Student: The target is a CENP-V/GFA domain-containing protein from Bradyrhizobium: MPEAFRDNEERERFELDVDGPIAFVTYRKTEGAITLVHTEVPPELGGRGIGSKLGRATLDAVRAQGRKLSVECDFIRNFMRKESGYNDLLADGEDADAEPQASYRAGCFCGAVEVEVTGKAMFAGYCHCADCQAWSAAPINAFSLWKSDGVRITRGEAELGTFNKTEHSYRKFCKRCGGHVMTEHPRMRLIDVYANLLKGYQHQPTLHANYASKMVSVRDGLPKYADLPAELGGSGEMLPD

The starting design is a 74-residue minibinder: QKKKKISKEEALEKIKQALGDKYKNYSNILLMAGQEEVDTDKPFAAKKDGKNFFLLYDIDKNEVISEVPADEMQ

Computed backbone of the complex, before any changes:
């Protein structure tokens, strides 16, 4: 048969092999549950209904496995909107009709570098540390923290320069204009993006970090940590507003 | 959307099991602030030998896949 569907547990994906090219849905499995993360249909298979076959076979397999379903993948989410017969698979609190994840564009000052940030910020705040002050020549960094798989370079990857003070923090800037863009933390699969660069994004800070090093006081009612809360690897010591 | 996979407490138990004998080297393992659920690739804060670290726990592999000193994340 030219088309073969299988659950490739070693690669953590369902595969539909179309006589050589493979379309797939990646997942995360836990006891009793599965999350469908990302779908790829090779371009040479476009327009042949392969996406629908993959979606149907994937959801049939989830049903056969008896797992509760969560969906992060827009492809599968859109498929389920068209094919309502699979909504019974969803775990409590999941909604197949949920809106697509938000997407924000950001870039350097001259526009030569552009990135797209998709999803929800895991954490956001203000950093007053000496390193942020020195790197940006500014008193405060309005940071937002994102999963790295939600950040794509959409223009000018060759124009990106890198400075890494440590092996765990890679500061990215445009080599053409010097404009700062983001900081990558590859071993944590996280990327820090300056909140002000995200077009259409409303900054939602929850705290001030490293306030002991501040150049300016910001009396906004948010918690002021001398360094960081314990949940972020700090002492948890708070300072006055 | 709501992505509650396992509880914070269940995740901490799985991290203990994944670390095995190394678990005794850590204290104060906490889910990072602003996190309400654990599904995959979730960071935790922890202390070891008086220093602060971030741990990355991969729930699907049931494995702590990274340990990064917190002061090197700046």
């Amino acid at each position: 048969m030219p088309e073969a569907f299988r659950d490739n547990e070693e690669r953590e994906r369902f595969e539909l092999d179309v006589d050589g090219p493979i379309a797939f849905v990646t997942y995360r499995k836990t006891e009793g549950a599965i999350t469908l993360v990302h779908t790829e249909v090779p371009p040479e298979l476009g327009g042949r209904g392969i996406g629908s076959k993959l979606g149907r076979a994937t959801l049939d397999a989830v049903r056969a496995q008896g797992r509760k379903l969560s969906v992060e993948c827009d492809f599968i989410r859109n498929f389920m909107r068209k094919e309502s017969g699979y909504n019974d698979l969803l775990a409590d609190g999941e909604d197949a009709d949920a809106e697509p994840q938000a997407s924000y564009r950001a870039g350097c000052f001259c526009g030569a570098v552009e990135v797209e940030v998709t999803g929800k910020a895991m954490f956001a705040g203000y950093c007053h540390c000496a390193d942020c002050q020195a790197w940006s020549a500014a008193p405060i960094n309005a940071f937002s923290l994102w999963k790295s798989d939600g950040v794509r370079i959409t223009r000018g990857e060759a124009e990106l320069g890198t400075f890494n003070k440590t092996e765990h923090s890679y500061r990215k800037f445009c080599k053409r204009c010097g404009g700062h863009v983001m900081t990558e933390h590859p071993r944590m699969r996280l990327i820090d993006v300056y909140a002000n660069l995200l077009k259409g994004y409303q900054h939602q800070p929850t705290l001030h970090a490293n306030y002991a090093s501040k150049m300016v006081s910001v009396r906004d009612g948010l918690p002021k940590y001398a360094d960081l809360p314990a949940e972020l690897g700090g002492s948890g010591e708070m300072l006055p507003d | 959307q709501k992505k509650k996979k396992i509880s914070k407490e269940e995740a901490l138990e799985k991290i203990k099991q994944a670390l095995g004998d190394k678990y005794k080297n850590y204290s104060n393992i906490l889910l990072m602030a602003g996190q309400e659920e654990v599904d995959t690739d979730k960071p935790f804060a922890a202390k070891k030998d008086g220093k602060n670290f971030f741990l990355l726990y991969d729930i699907d592999k049931n494995e702590v896949i990274s340990e990064v000193p917190a002061d090197e994340m700046q």

How does it sit?

Tutor: All structures and changes in binding here are computed, with no measurement to confirm them. The binder's second strand lays F54 and L56 against target M188, while binder D41 and D58 form salt bridges with target R189. Binder loop residues L30, M32 and A33 meet the target's A230 to L232 stretch. On the third strand, S66 touches target R187, and the tail runs past target H168.

Student: S66 hydrogen bonds to the backbone of target R187, and E72 lies against target T166 and H168. If we introduce S66D/E72Y, should we expect improvement?

Tutor: No, expect a steep decline. D66 trades the backbone bond for a salt bridge with R187, and Y72 meets target H168, S169 and H185. Binder D58 loses its salt bridge, suggesting a shifted interface, but either substitution could be responsible.

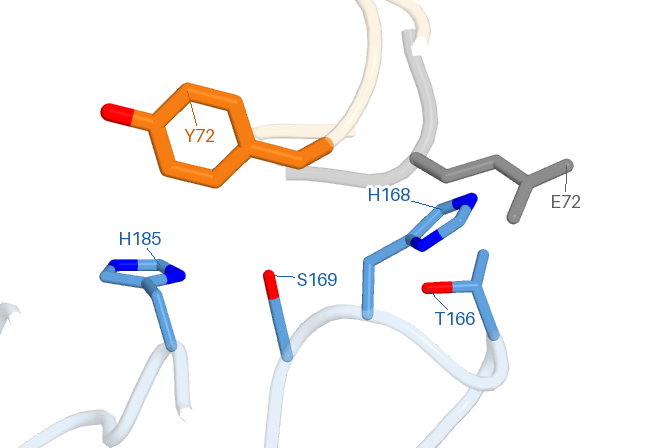
E72Y, with the old side chain gray, the new one orange, and target T166, H168, S169 and H185 blue. Only one of the repeated predictions is pictured each time, with dashes for its possible hydrogen bonds; the text counts only contacts that most of the models share.

Student: L56 rests on target M188 and R189. How would you characterise the effect of L56F?

Tutor: Unfavourable: predicted binding suffers. F56 touches target R187 and M188, leaving R189, and binder D58 again loses its salt bridge. The ring probably fits this spot less well than leucine.

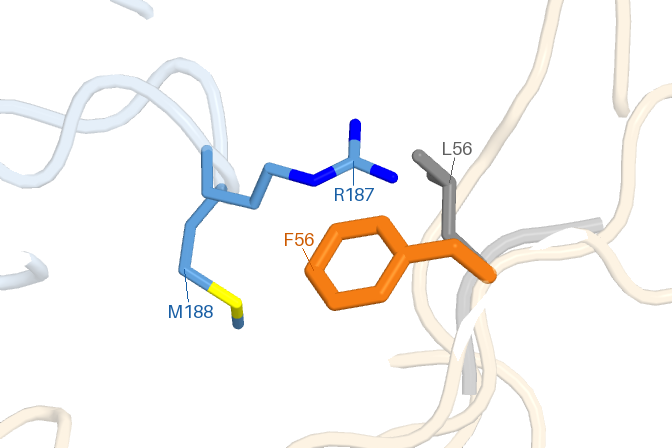
L56F beside target R187 and M188.

Student: T40 grazes target K147, and E72 bonds through its backbone to target T166. What's the likely effect of T40E/E72H?

Tutor: Likely no real change, so the start remains the incumbent, our best so far. E40 still only grazes K147, while H72 keeps the old contacts and adds a backbone bond to target S169. Such bonds may depend little on the side chain.

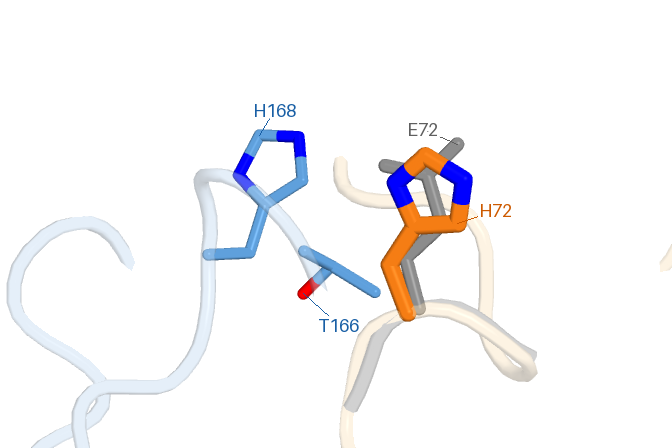
E72H beside target T166 and H168.

Student: K3 brushes target Q101, and M32 leans on target L232. Should we expect K3L/M32F to improve the binder?

Tutor: No, expect no meaningful change. L3 makes no lasting contact, and F32 still leans on L232, so one hydrophobic side chain seems to stand in for another.

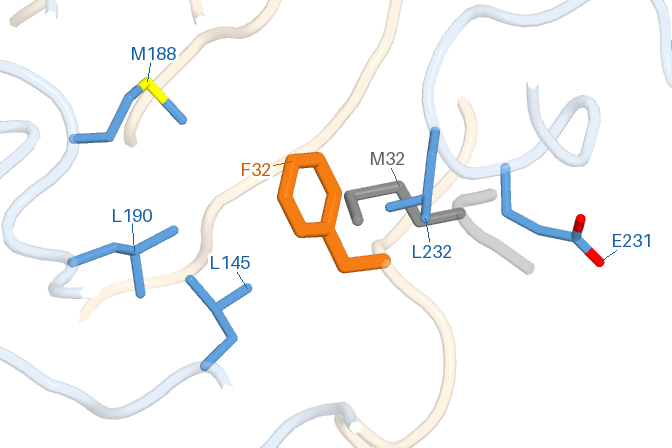
M32F among target L145, M188, L190, E231 and L232.

Student: How would you characterise L56E/I59K? L56 sits against target M188 and R189, while loop residue I59 has no regular partner.

Tutor: Very unfavourable: predicted binding suffers badly. The variant cannot be placed reliably, so its contacts are unknown. Burying a charge against methionine is a plausible cost, though this round doesn't separate the substitutions.

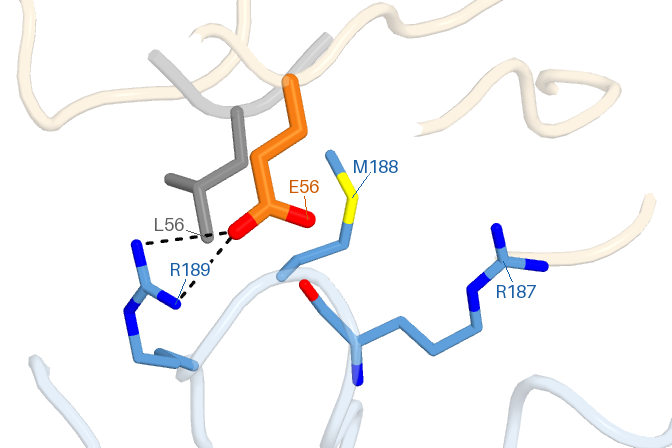
L56E with target R187, M188 and R189.

Student: D60, in the same loop, has no lasting target contact. What's the likely effect of D60E?

Tutor: Likely no real change. E60 also stays clear of the target and keeps the same charge, which probably explains the indifference.

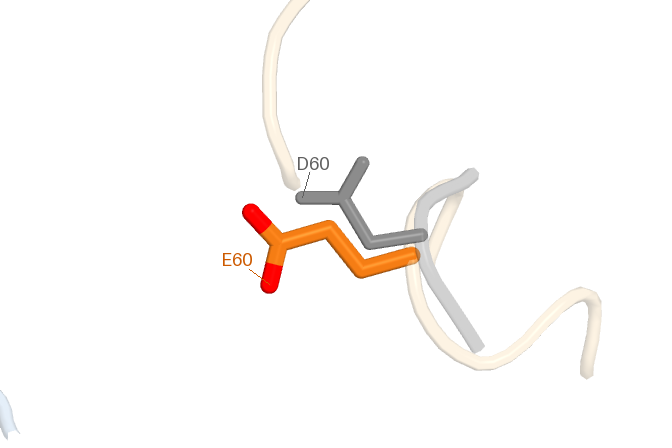
D60E, with no target residue close enough to draw.

Student: P43, on the first strand, touches target M122, and L56 meets target M188 and R189. Would P43A/L56R be an improvement?

Tutor: No, expect a decline. A43 only skims M188, while R56 lies against M188 and bonds to its backbone but leaves R189. A positive charge near that arginine may be unwelcome, and losing proline may also matter.

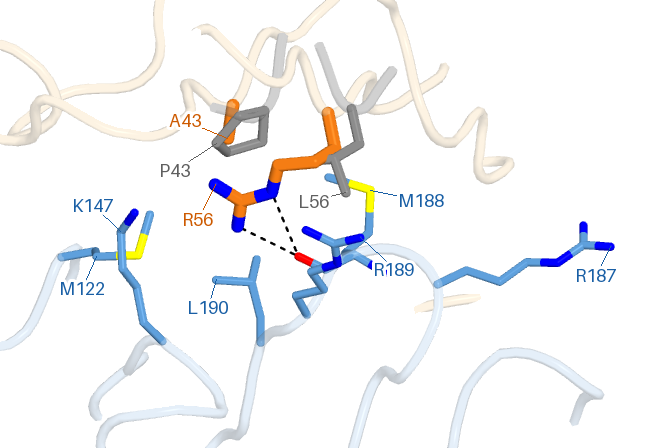
P43A/L56R among target M122, K147, R187, M188, R189 and L190.

Student: On the second strand, N52 bonds to the backbone of target G233, and F54 contacts target M188 and L232. How would you characterise N52K/F54L?

Tutor: Favourable: predicted binding improves, and this becomes the incumbent. L54 keeps both hydrophobic partners, K52 lies along target G234, and binder Q35 and A70 settle against target M122 and G233, respectively. The smaller leucine may let the surfaces fit better, but the credit belongs to the pair.

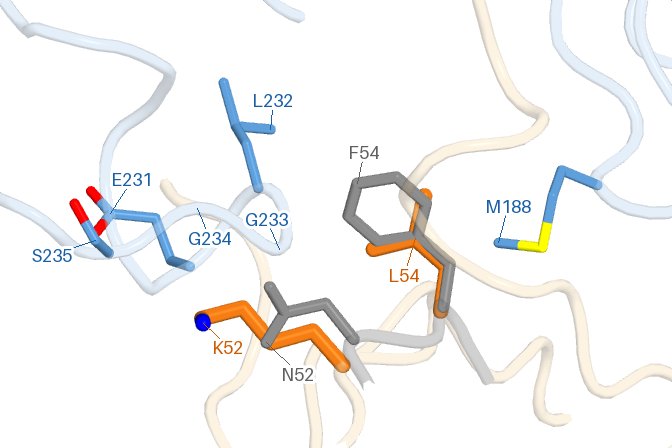
N52K/F54L among target M188, E231, L232, G233, G234 and S235.

Student: L30 covers target A230 and E231, and K52 touches target G234. What's the likely effect of L30S/K52L?

Tutor: Likely a loss in predicted binding. S30 bonds to the backbone of E231 but gives up A230, and L52 moves to target L232 and G233. The packing just gained by binder Q35 and A70 disappears, and the new contacts apparently don't compensate.

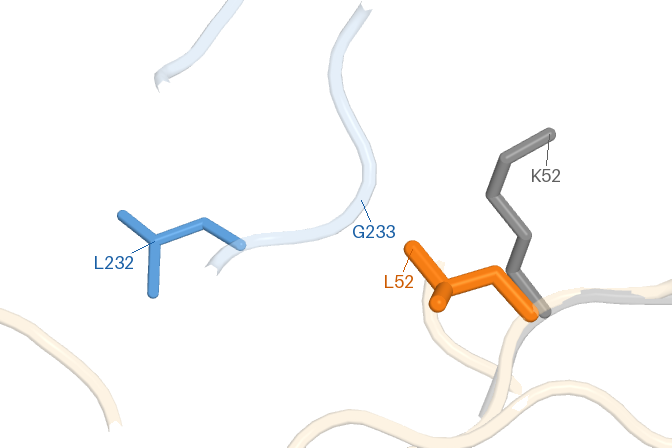
K52L beside target L232 and G233.

Student: I65 hardly reaches target R189, and S66 bonds to target R187. With I65W/S66Y, should we expect improvement?

Tutor: No, expect a large decline. No trustworthy placement emerges, so contacts can't explain it. Two bulky neighbours may simply crowd the third strand.

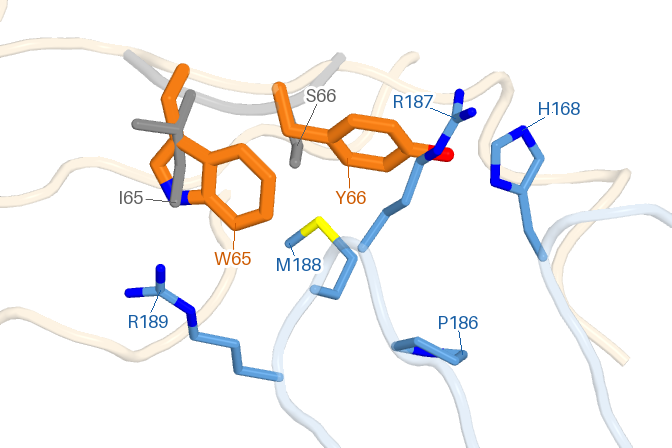
I65W/S66Y overlaid on the incumbent's pose, with target H168, P186, R187, M188 and R189.

Student: L54 contacts target M188 and L232, and S66 has that same bond. How would you characterise L54H/S66Y?

Tutor: Strongly unfavourable: modelled binding suffers greatly. H54 keeps both partners and adds a bond to the L232 backbone, while Y66 touches target R187 without serine's hydrogen bond. That loss, or a polar ring between hydrophobic residues, could be the cost.

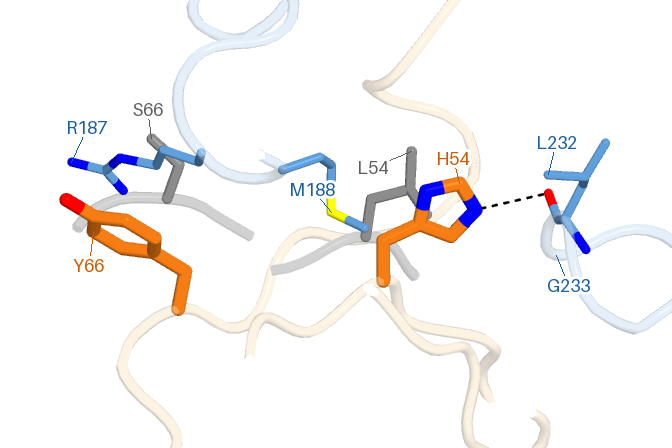
L54H/S66Y among target R187, M188, L232 and G233.

Student: In the incumbent, A33 only brushes target M122 and E231. What's the likely effect of A33P?

Tutor: Likely a gain in predicted binding, and it is carried forward. P33 nestles against target F123 and L232. Its ring probably fills hydrophobic space that alanine leaves open, and it may also steady the loop.

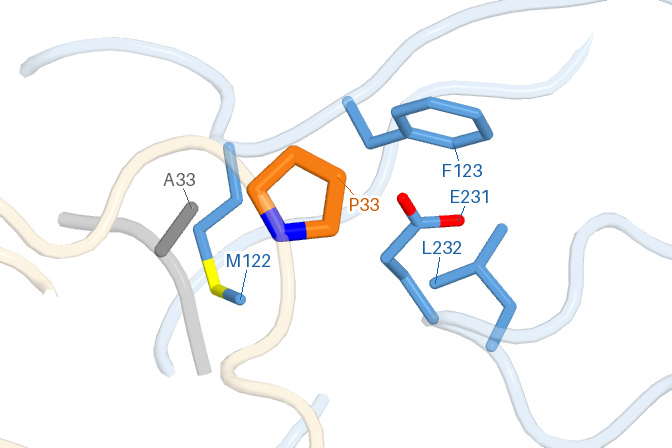
A33P among target M122, F123, E231 and L232.

Student: L56 still rests on target M188 and R189, and the backbone of terminal Q74 now bonds to target S169. Should L56W/Q74N improve things?

Tutor: No, expect a sharp decline. N74 keeps that bond, and W56 even adds target L190, so the contacts don't explain the result. Excess bulk at 56 would fit the phenylalanine round, though tryptophan isn't tested alone.

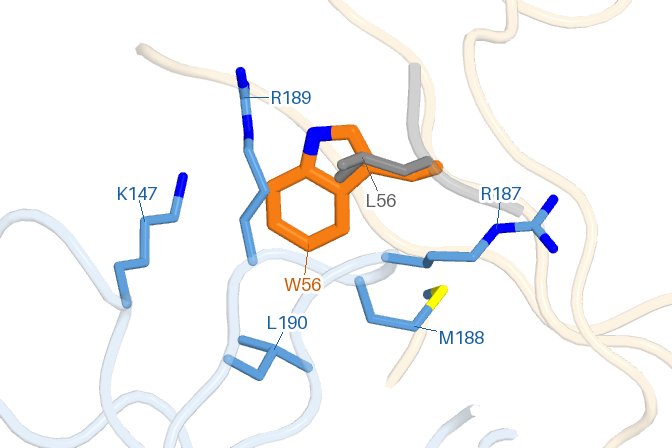
L56W among target K147, R187, M188, R189 and L190.

Student: Loop residue Q35 touches target M122 and hydrogen bonds to target K147, while D58 pairs with target R189. How would you characterise Q35W/D58F?

Tutor: Unfavourable: computed binding falls a long way. W35 lies on target M122 and L190, and F58 on target M188 and R189. Both polar links vanish, and binder D41 loses its own links to K147 and R189. Aromatic packing seems a poor exchange around these positive residues.

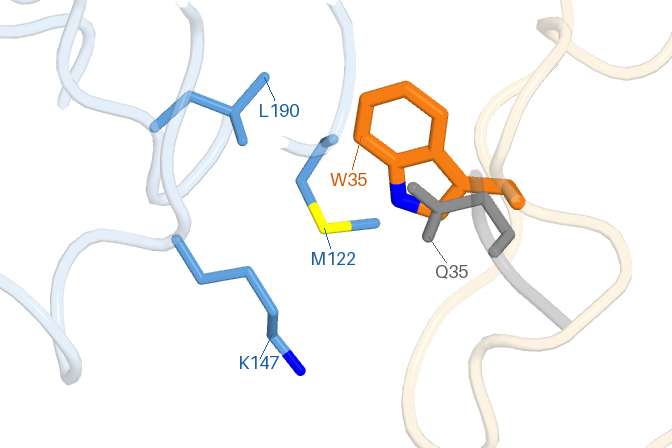
Q35W beside target M122, K147 and L190.

Student: K2 skims target G93, and K52 lies along target G234. What's the likely effect of K2H/K52H?

Tutor: Likely no real change. H2 has no lasting partner, and H52 shifts to target G233. This glycine stretch offers mostly backbone, which may suit either side chain.

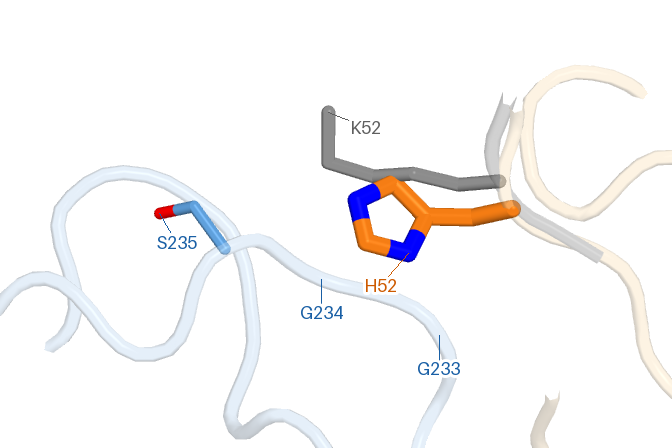
K52H beside target G233, G234 and S235.

Student: Given that faint contact between K2 and target G93, should we expect K2R alone to help?

Tutor: No, expect no meaningful change. R2 keeps the charge and finds no stable contact, so this position probably contributes little.

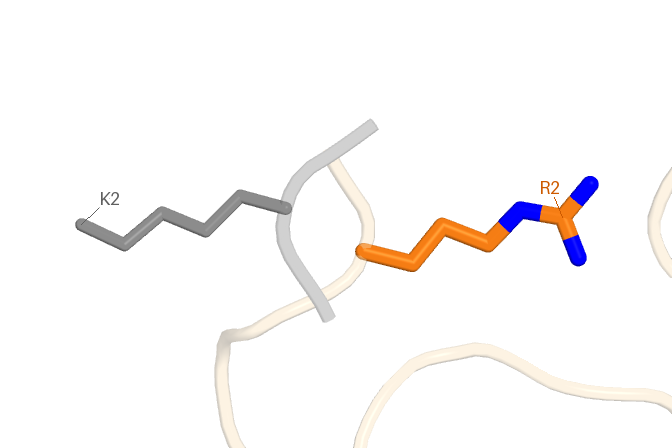
K2R, with no target residue near enough to show.

Student: P33 sits against target F123 and L232, while K42, on the first strand, has no regular target contact. How would you characterise P33I/K42A?

Tutor: Favourable: predicted binding improves, giving a new incumbent. I33 keeps both partners and adds target P229 and E231. Binder M32 and P43 reach target L190, and P43 also meets target K147. Fuller hydrophobic packing would fit the order of alanine, proline and isoleucine, although A42, still out of contact, could contribute indirectly.

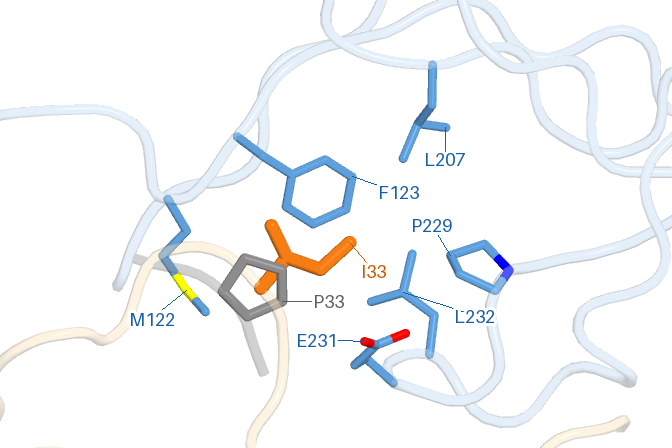
P33I among target M122, F123, L207, P229, E231 and L232.

Student: Which design ranks best overall?

Tutor: This incumbent, which differs from the start by A33I/K42A/N52K/F54L. It ranks far above the start in predicted binding, with a confidently modelled interface: QKKKKISKEEALEKIKQALGDKYKNYSNILLMIGQEEVDTDAPFAAKKDGKKFLLLYDIDKNEVISEVPADEMQ

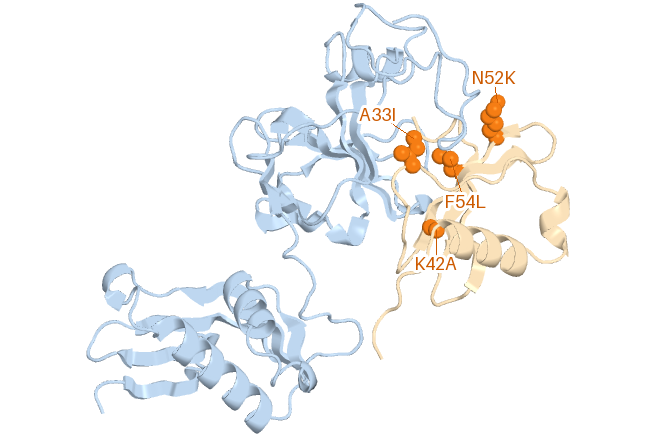
The final complex, with the target pale blue, the binder pale orange and side chains that differ from the start as orange spheres.

Student: So what does this target want from a binder?

Tutor: The predictions favour medium-sized hydrophobic side chains at the centre: isoleucine at binder position 33 against target F123, P229 and L232, leucine at 54 against target M188 and L232, and leucine at 56 against target M188 and R189. Binder L30 and M32 extend that patch.

Around it, they favour keeping the polar partners: binder D41 and D58 for target R189, binder Q35 and D41 for target K147, and the small S66 for the backbone of target R187. Lysine or histidine serves at binder 52, while positions 2 and 60 tolerate the substitutions tried.

They argue against aromatic or charged residues at 56, replacing S66, or swapping the polar partners for large rings. Much of that evidence comes from paired substitutions, so single positions carry some doubt. Extra contact appears to help when the side chain fits and the surrounding salt bridges survive.